# A minibinder on the sheet and loops of a VOC domain-containing protein

One methionine of the target, a VOC domain-containing protein, meets its binder in two ways: its side chain lies among hydrophobic residues from two helices, while its backbone hydrogen-bonds to a loop. The binder is a 94-residue miniprotein. All structures and binding outcomes described here are computed predictions, and none comes from an experiment.

Target sequence: MTAHGAFHWNELMTRDAAKAKDFYGKSLGWTFDDMPMGPDMTYTIIRSNGEMVGGMMQIGGPAFEGVPDHWMSYIAVDDVDKRIEKLKAGGGRVMREPWVAEGVGRIAIVADSNGAAQGWMTPADGVS

Starting binder: SFSKAERNLIKMALVIGLVLVAEAYEIDKKAGKDVNKVDLFLDFLEKIKTLEFLYFLLEDFETSSAFNLTEKERQEIIEALKEMIKEQKKRDAQ

Modelled complex:
């Protein structure tokens, strides 16, 4: 159970997952489990010392031409619906209104007051 | 085979992918590029060859007003997803 305000999940958005695996495998000792959704679409679980520590998703094609590779972080929050009101009051932007991802939590995608995209999530197993 | 928890992480990641498509469209439009929003969404969606995830995405488009889509654009994507599901059912039956 993740504490309110703590990072809950992190995933790499990259146009070259094979190169990223080689890089982080050599530099950090990470290992990877691929979960294919099709020949051109794979989600990857990142493991460190056997433990799941994050994810990786390949982004590509015309939609992503101007999008740099980046880490997407998810922060656990006590009540995402209430926290979004504070986001708006503080100059943030809602990119995707909250939805329930079964087994994961109630999630919103937001940008902070400087435009940093991130997820805010009330986890399904609660927040401490 | 993947656990339920792992499949649910994939579902979350797919929604984030679509959020990023929508953001990239706005960047391209602001830069004066001649881009079609539905085509960019479909380019992403066409890579998915798994019925579970196609059904999840269909339901997401049917039950949400996300991505600043017009009703016409949303319905175009919904109809394309239905066709992708039909085609994937045929492939899975082979």
């Amino acid at each position: 159970m993740t504490a309110h305000g703590a990072f809950h999940w992190n995933e790499l958005m990259t146009r070259d997952a094979a190169k990223a695996k080689d890089f982080y495998g050599k530099s950090l000792g990470w290992t990877f489990d691929d979960m294919p959704m099709g020949p051109d679409m794979t989600y990857t679980i990142i493991r460190s010392n056997g433990e799941m520590v994050g994810g990786m998703m390949q982004i590509g094609g015309p939609a992503f031409e101007g999008v740099p590779d980046h880490w997407m972080s998810y922060i656990a929050v006590d009540d995402v619906d209430k926290r979004i009101e504070k986001l708006k009051a503080g100059g943030g932007r809602v990119m995707r209104e909250p939805w329930v991802a079964e087994g994961v939590g109630r999630i919103a995608i937001v940008a902070d007051s400087n435009g940093a995209a991130q997820g805010w999530m009330t986890p399904a197993d609660g927040v401490s | 085979s993947f656990s339920k928890a792992e499949r649910n992480l994939i579902k979350m990641a797919l929604v984030i992918g679509l959020v990023l498509v929508a953001e990239a469209y706005e960047i391209d439009k602001k830069a004066g590029k001649d881009v079609n929003k539905v085509d960019l969404f479909l380019d992403f969606l066409e890579k998915i060859k798994t019925l579970e995830f196609l059904y999840f995405l269909l339901e997401d488009f049917e039950t949400s007003s996300a991505f600043n889509l017009t009703e016409k654009e949303r319905q175009e994507i919904i109809e394309a997803l239905k066709e992708m599901i039909k085609e994937q059912k045929k492939r899975d039956a082979q």

That methionine is Met37. The binder's helix 1 runs past it and across the target's strands, touching Tyr43, Tyr74 and Trp99, while helix 2 meets the target loop carrying Pro62, Ala63 and Phe64. Each mutant makes one change to the current lead, initially the starting binder, and that change is carried forward only if predicted binding improves.

## Around the target's Phe64 loop and Met37 strand

The first mutant has asparagine in place of Asp43, a helix 2 residue resting on target Pro62. Computed against the current lead, the change is neutral for binding. The amide keeps that contact and hydrogen-bonds to the backbone of target Ala63, a bond that may do little more than replace one to water.

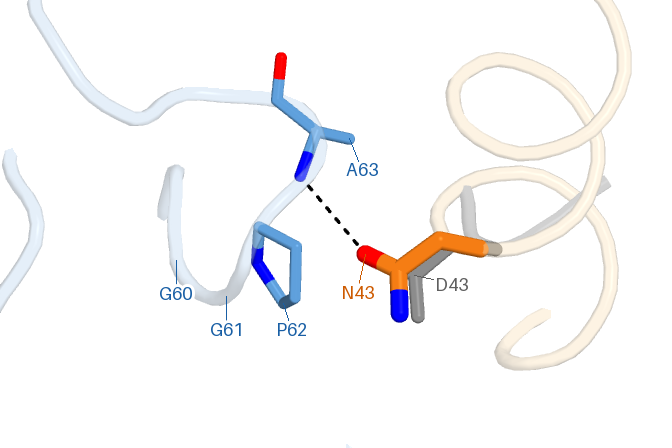
Asparagine (orange) in place of binder Asp43 (gray), with target residues Gly60 to Ala63 in blue. The close-ups each come from a single predicted structure, whose polar contacts are dashed; only those that persist from model to model count as bonds in the text.

Tyrosine in place of Val21 enlarges a helix 1 side chain that touches target Ala63 and Phe64. Versus the current lead, this mutant is predicted to be the weaker binder. The tyrosine hydrogen-bonds to the backbone of target Gly60, but binder Leu40 and Asp43 lose target Pro62, and binder Leu20 loses target His70. The ring seems to crowd its neighbours out of position.

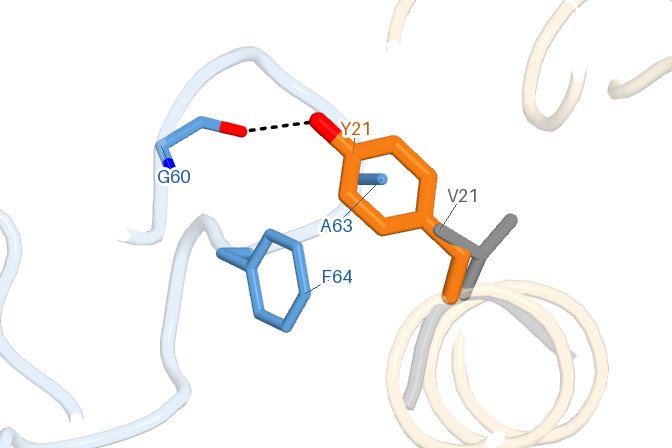
Tyrosine in place of binder Val21, with target Gly60, Ala63 and Phe64.

Aspartate in place of Thr50 alters a binder loop residue that hydrogen-bonds to target Met37's backbone through both main chain and side chain. Following the change, predicted binding is essentially unaltered. Aspartate gives up those bonds and only grazes the methionine. A new contact between binder Ile48 and target Met41 may compensate.

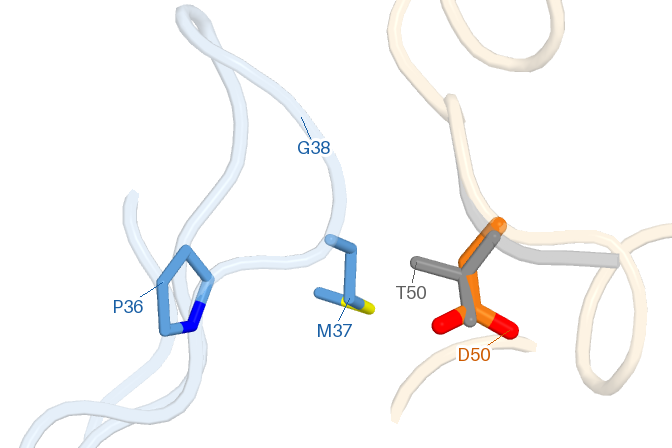
Aspartate in place of binder Thr50, beside target Pro36, Met37 and Gly38.

Asparagine in place of Asp28 removes a charge late in helix 1, where the aspartate just brushes target Pro62. The change is expected to leave the binder holding the target more tightly, and this mutant becomes the current lead. The amide hydrogen-bonds to the backbone of target Glu65, which also gains a salt bridge with binder Lys33. Binder Ala24 and Ile27 settle onto target Phe64 and Gly66, respectively. Exchanging an acid for a hydrogen-bond donor plausibly lets the helix approach this acidic loop.

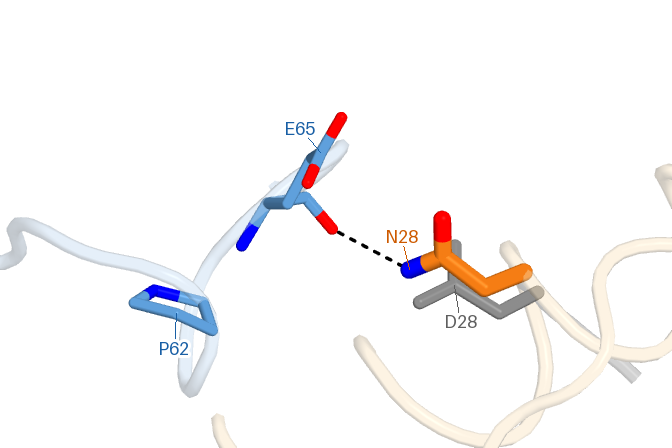
Asparagine in place of binder Asp28, with target Pro62 and Glu65.

## Along the binding face of helix 1

Leucine in place of Val15 lengthens a binder side chain lying against target Arg96 and Trp99. The computed effect on binding is flat. Leucine keeps the tryptophan contact and loses the arginine, which suggests that an exact fit matters little here.

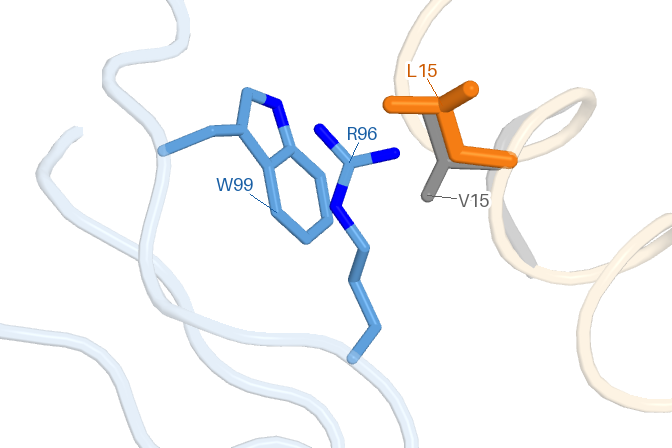
Leucine in place of binder Val15, beside target Arg96 and Trp99.

Glutamate in place of Gly17 adds a side chain where the binder only skims target Met57 and Phe64. Compared with the current lead, this mutant is modelled as the weaker binder. Glutamate presses against both residues, while binder Met12, Ile16 and Leu20 lose their respective contacts with target Tyr74, Met13 and His70. A long, charged group in hydrophobic surroundings may disturb the seating of the helix.

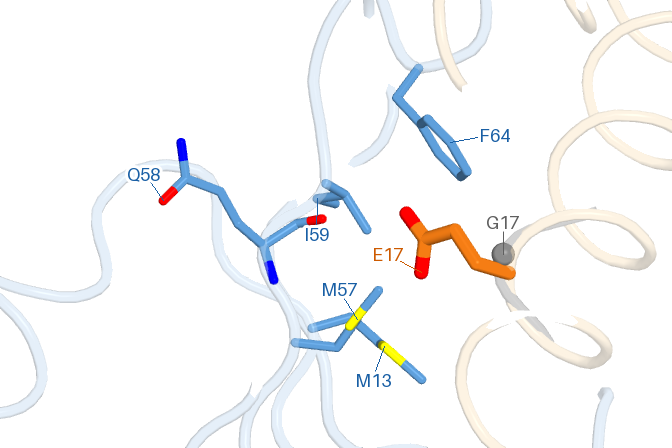
Glutamate in place of binder Gly17, with target Met13, Met57 and Phe64.

Tyrosine in place of Asn8 puts a ring early in helix 1, where asparagine touches target Glu102 and hydrogen-bonds to its backbone. After this change, computed binding is much the same. Tyrosine preserves the bond and extends over target Gly103 and Val104. The loss of salt bridges from binder Lys4 to target Glu102 and from binder Glu6 to target Arg47 may cancel that gain.

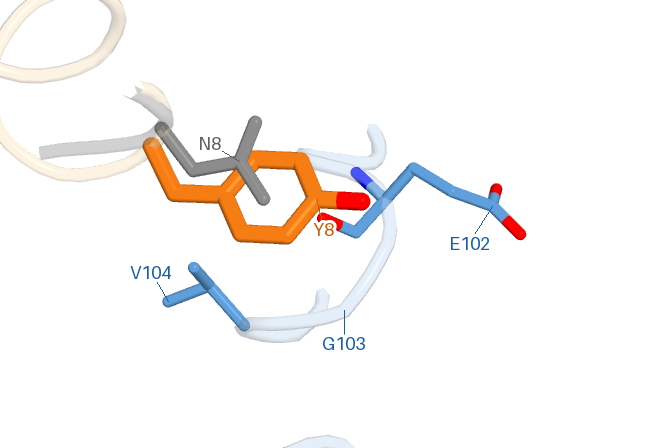
Tyrosine in place of binder Asn8, beside target Glu102, Gly103 and Val104.

Proline in place of Ala24 alters a helix 1 residue that sits on target Phe64. The prediction is that this leaves the binder holding the target far less tightly. Proline touches target Val67 instead, and the hydrogen bond from binder Asn28 to target Glu65 disappears. Lacking a backbone amide hydrogen, proline probably distorts the helix a turn before that bond.

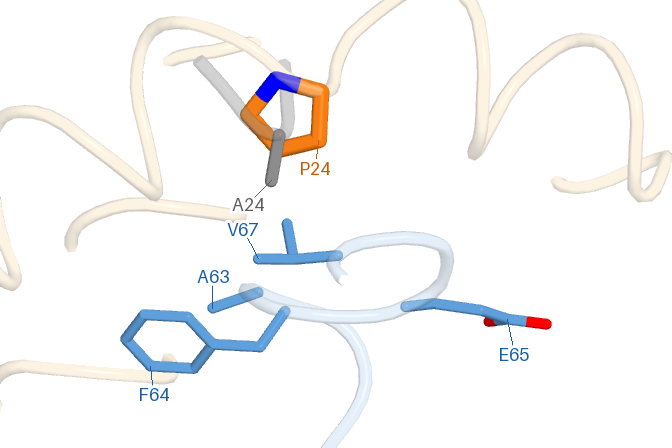
Proline in place of binder Ala24, with target Ala63, Phe64, Glu65 and Val67.

Threonine in place of Ile16 brings a hydroxyl to the middle of helix 1, where isoleucine contacts target Met13, Met72, Tyr74 and Ile109. Computed against the current lead, the change is positive for binding, and it is carried forward. Threonine gives up target Ile109 but keeps both methionines and hydrogen-bonds to the tyrosine. The likely benefit is a polar partner for the tyrosine's hydroxyl within a largely hydrophobic patch.

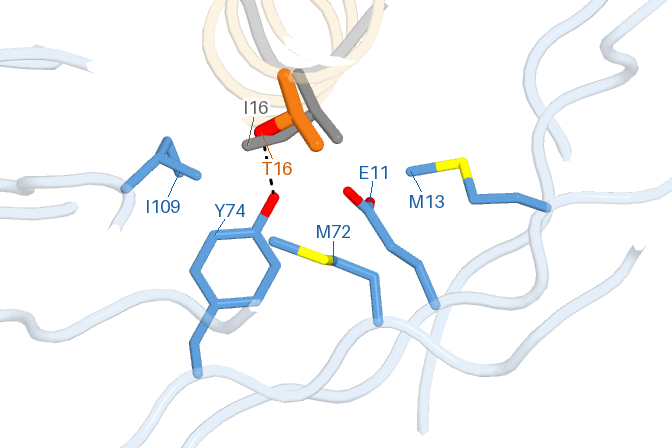
Threonine in place of binder Ile16, among target Glu11, Met13, Met72, Tyr74 and Ile109.

## The margins and floor of the site

Lysine in place of Ala5 adds a charge near the start of helix 1, at a position with no consistent target contact. Versus the current lead, the mutant is predicted to be an equally good binder. Lysine only grazes target Gly103 and Val104 and presumably stays mostly in water.

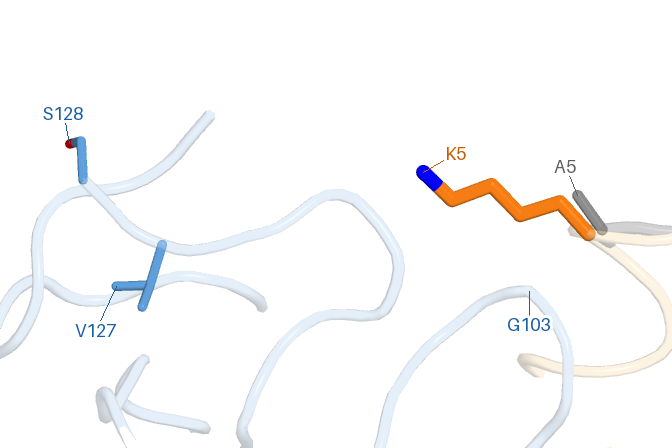
Lysine in place of binder Ala5, with target Gly103, Val127 and Ser128.

Tryptophan in place of Glu23 replaces a binder acid that forms a salt bridge with target Arg93 and leans on target Met95. This is expected to leave the binder attached about as tightly. Both contacts go, and the indole meets target Val67. The new packing may repay the loss, or the salt bridge may be worth little.

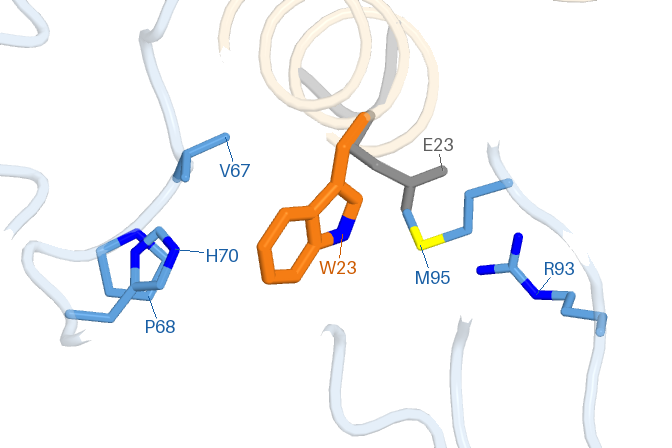
Tryptophan in place of binder Glu23, with target Val67, Arg93 and Met95.

Aspartate in place of Gly17 returns to the binder position that lightly touches target Met57 and Phe64. The change computes as neutral for binding. Aspartate contacts both, while binder Thr16 loses target Met13 and binder Met12 loses target Trp9. Charge alone therefore seems not to explain the glutamate result. The shorter acid may fit more easily, although the neighbouring threonine is also new since that comparison.

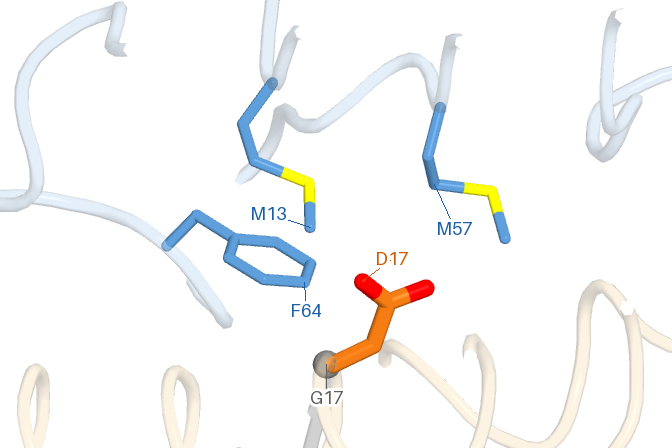
Aspartate in place of binder Gly17, beside target Met13, Met57 and Phe64.

Lysine in place of Asn8 exchanges the binder amide bonded to target Glu102's backbone for a flexible cation. Set beside the current lead, this mutant is modelled as an equally good binder. Lysine lies along target Glu102 and Gly103 with neither the hydrogen bond nor a salt bridge, so that bond appears dispensable.

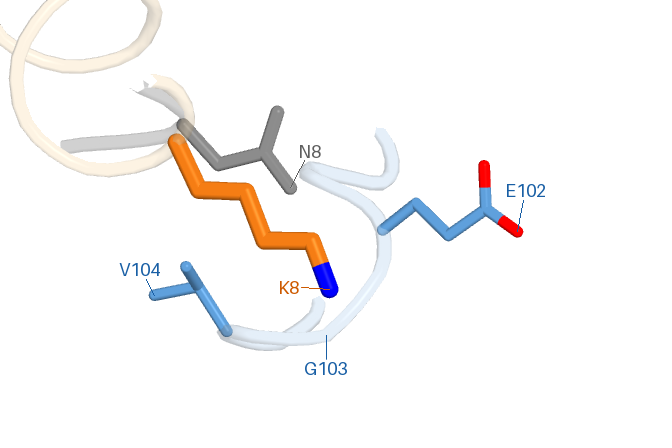
Lysine in place of binder Asn8, with target Glu102, Gly103 and Val104.

Alanine in place of Val19 trims a helix 1 side chain touching target Met95, Arg96 and Ile109. Following the change, predicted binding holds steady. Alanine still reaches the methionine and isoleucine, and binder Phe67 picks up the arginine, perhaps making up for the lost bulk.

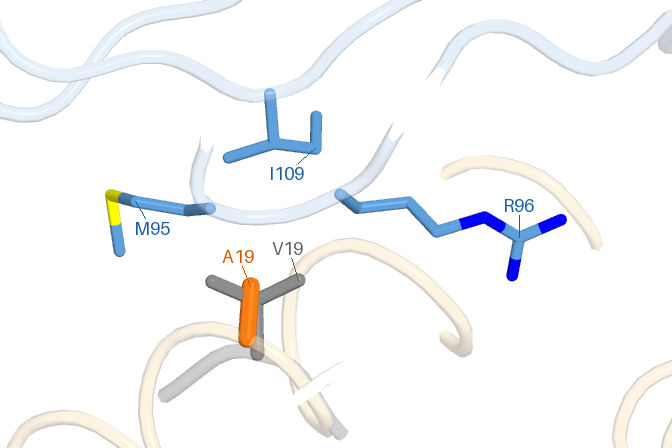
Alanine in place of binder Val19, with target Met95, Arg96 and Ile109.

Isoleucine in place of Val15 adds a carbon to the binder residue lying on target Arg96 and Trp99. By prediction, the binder then holds the target just as tightly. Both contacts persist, and the extra carbon apparently finds nothing useful to fill.

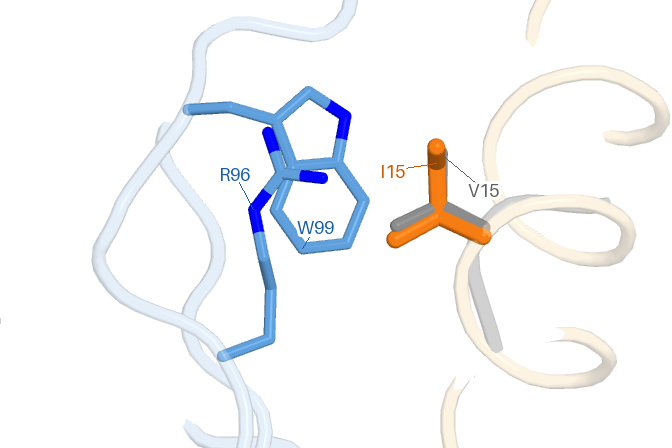
Isoleucine in place of binder Val15, beside target Arg96 and Trp99.

Asparagine in place of Thr16 alters the binder residue that touches target Met13 and Met72 and hydrogen-bonds to target Tyr74. Relative to the current lead, the computed effect on binding is flat. Of those partners asparagine keeps only Met72, but it bonds to target Glu11. The floor of the site seems to offer a small polar residue alternative partners.

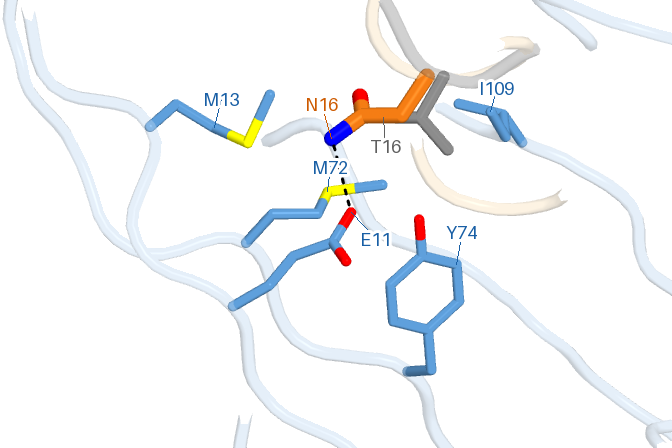
Asparagine in place of binder Thr16, among target Glu11, Met13, Met72 and Tyr74.

## The methionine patch and the rims

Alanine in place of Ile10 shortens a helix 1 side chain set against target Met35, Met37 and Tyr43. Following this change, predicted binding is enhanced, and the mutant becomes the current lead. Alanine keeps target Met35 and Tyr43 but no longer reaches Met37. Elsewhere, binder Glu6 gains a contact with target Ile45, and binder Phe44 with target Met57. Less bulk may let the binder seat better, though other contacts are lost and the cause is uncertain.

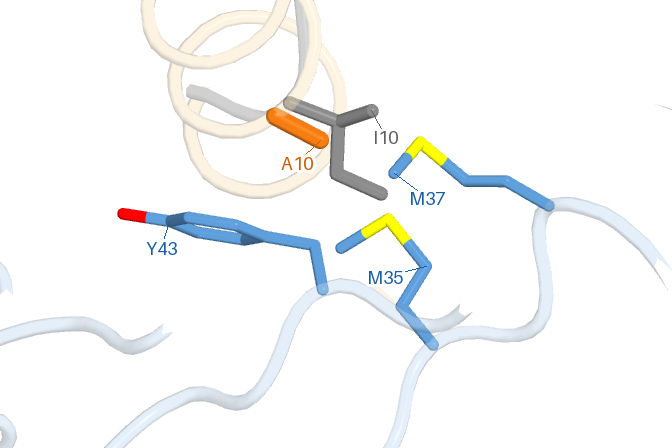
Alanine in place of binder Ile10, with target Met35, Met37 and Tyr43.

Valine in place of Asp43 removes a helix 2 acid that, in the current lead, touches target Pro62 and Ala63 and hydrogen-bonds to the latter's backbone. The change is expected to leave binding about as tight. Valine retains only the packing against the alanine, and binder Lys33 loses its salt bridge to target Glu65. A hydrogen bond from binder Lys47 to the backbone of target Gly60 may offset these losses.

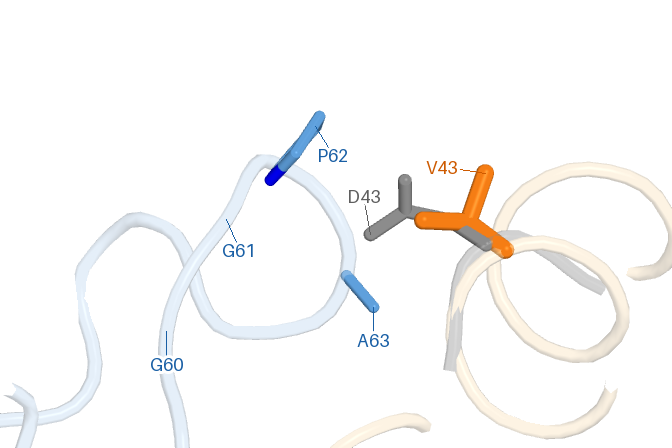
Valine in place of binder Asp43, beside target residues Gly60 to Ala63.

Glutamate in place of Val15 puts a binder acid where valine meets target Arg96 and Trp99. Computed against the current lead, the change makes no clear difference to binding. Glutamate stays on the tryptophan and forms a salt bridge with the arginine, which may only repay the cost of stripping water from the two charges.

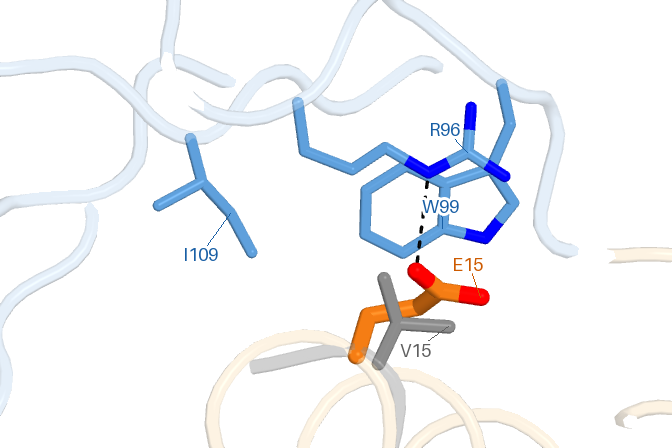
Glutamate in place of binder Val15, with target Arg96 and Trp99.

## The interface as a whole

The best design of the series carries asparagine in place of Asp28, threonine in place of Ile16 and alanine in place of Ile10. It is predicted, with a confidently modelled interface, to bind far better than the starting binder.

Final binder: SFSKAERNLAKMALVTGLVLVAEAYEINKKAGKDVNKVDLFLDFLEKIKTLEFLYFLLEDFETSSAFNLTEKERQEIIEALKEMIKEQKKRDAQ

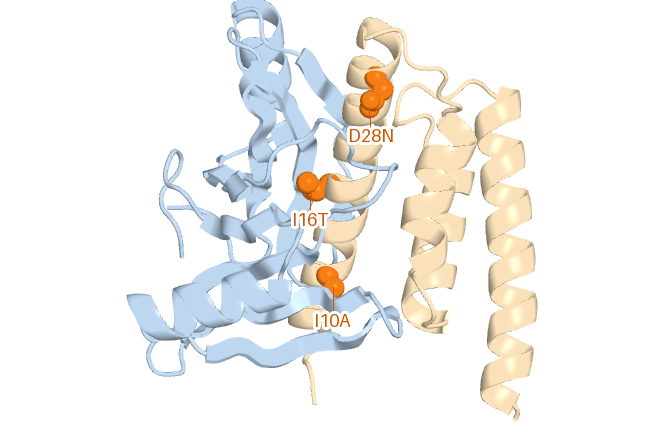
The final complex, with the target pale blue, the binder pale orange and the side chains that differ from the start as orange spheres.

The predictions favor a mostly hydrophobic helix laid across the target's strands. Binder Leu9, Met12, Leu14 and Leu20, supported by Phe44 and Phe53, cover the target's methionines and aromatic rings, although no mutant tests these positions directly. Within that frame, the favored binder has a small side chain at position 10, against target Met35 and Tyr43. It has a compact polar one at 16, within reach of target Tyr74 or Glu11, and a neutral hydrogen-bond donor at 28 for the backbone of target Glu65.

Binder positions 5, 8, 15, 19, 23, 43 and 50 tolerate the changes tried, and an added hydrogen bond or salt bridge there brings no predicted gain. The changes to avoid, according to the predictions, all lie on helix 1 near target Phe64: a long acid at 17, a bulky ring such as tyrosine at 21 and, above all, proline at 24.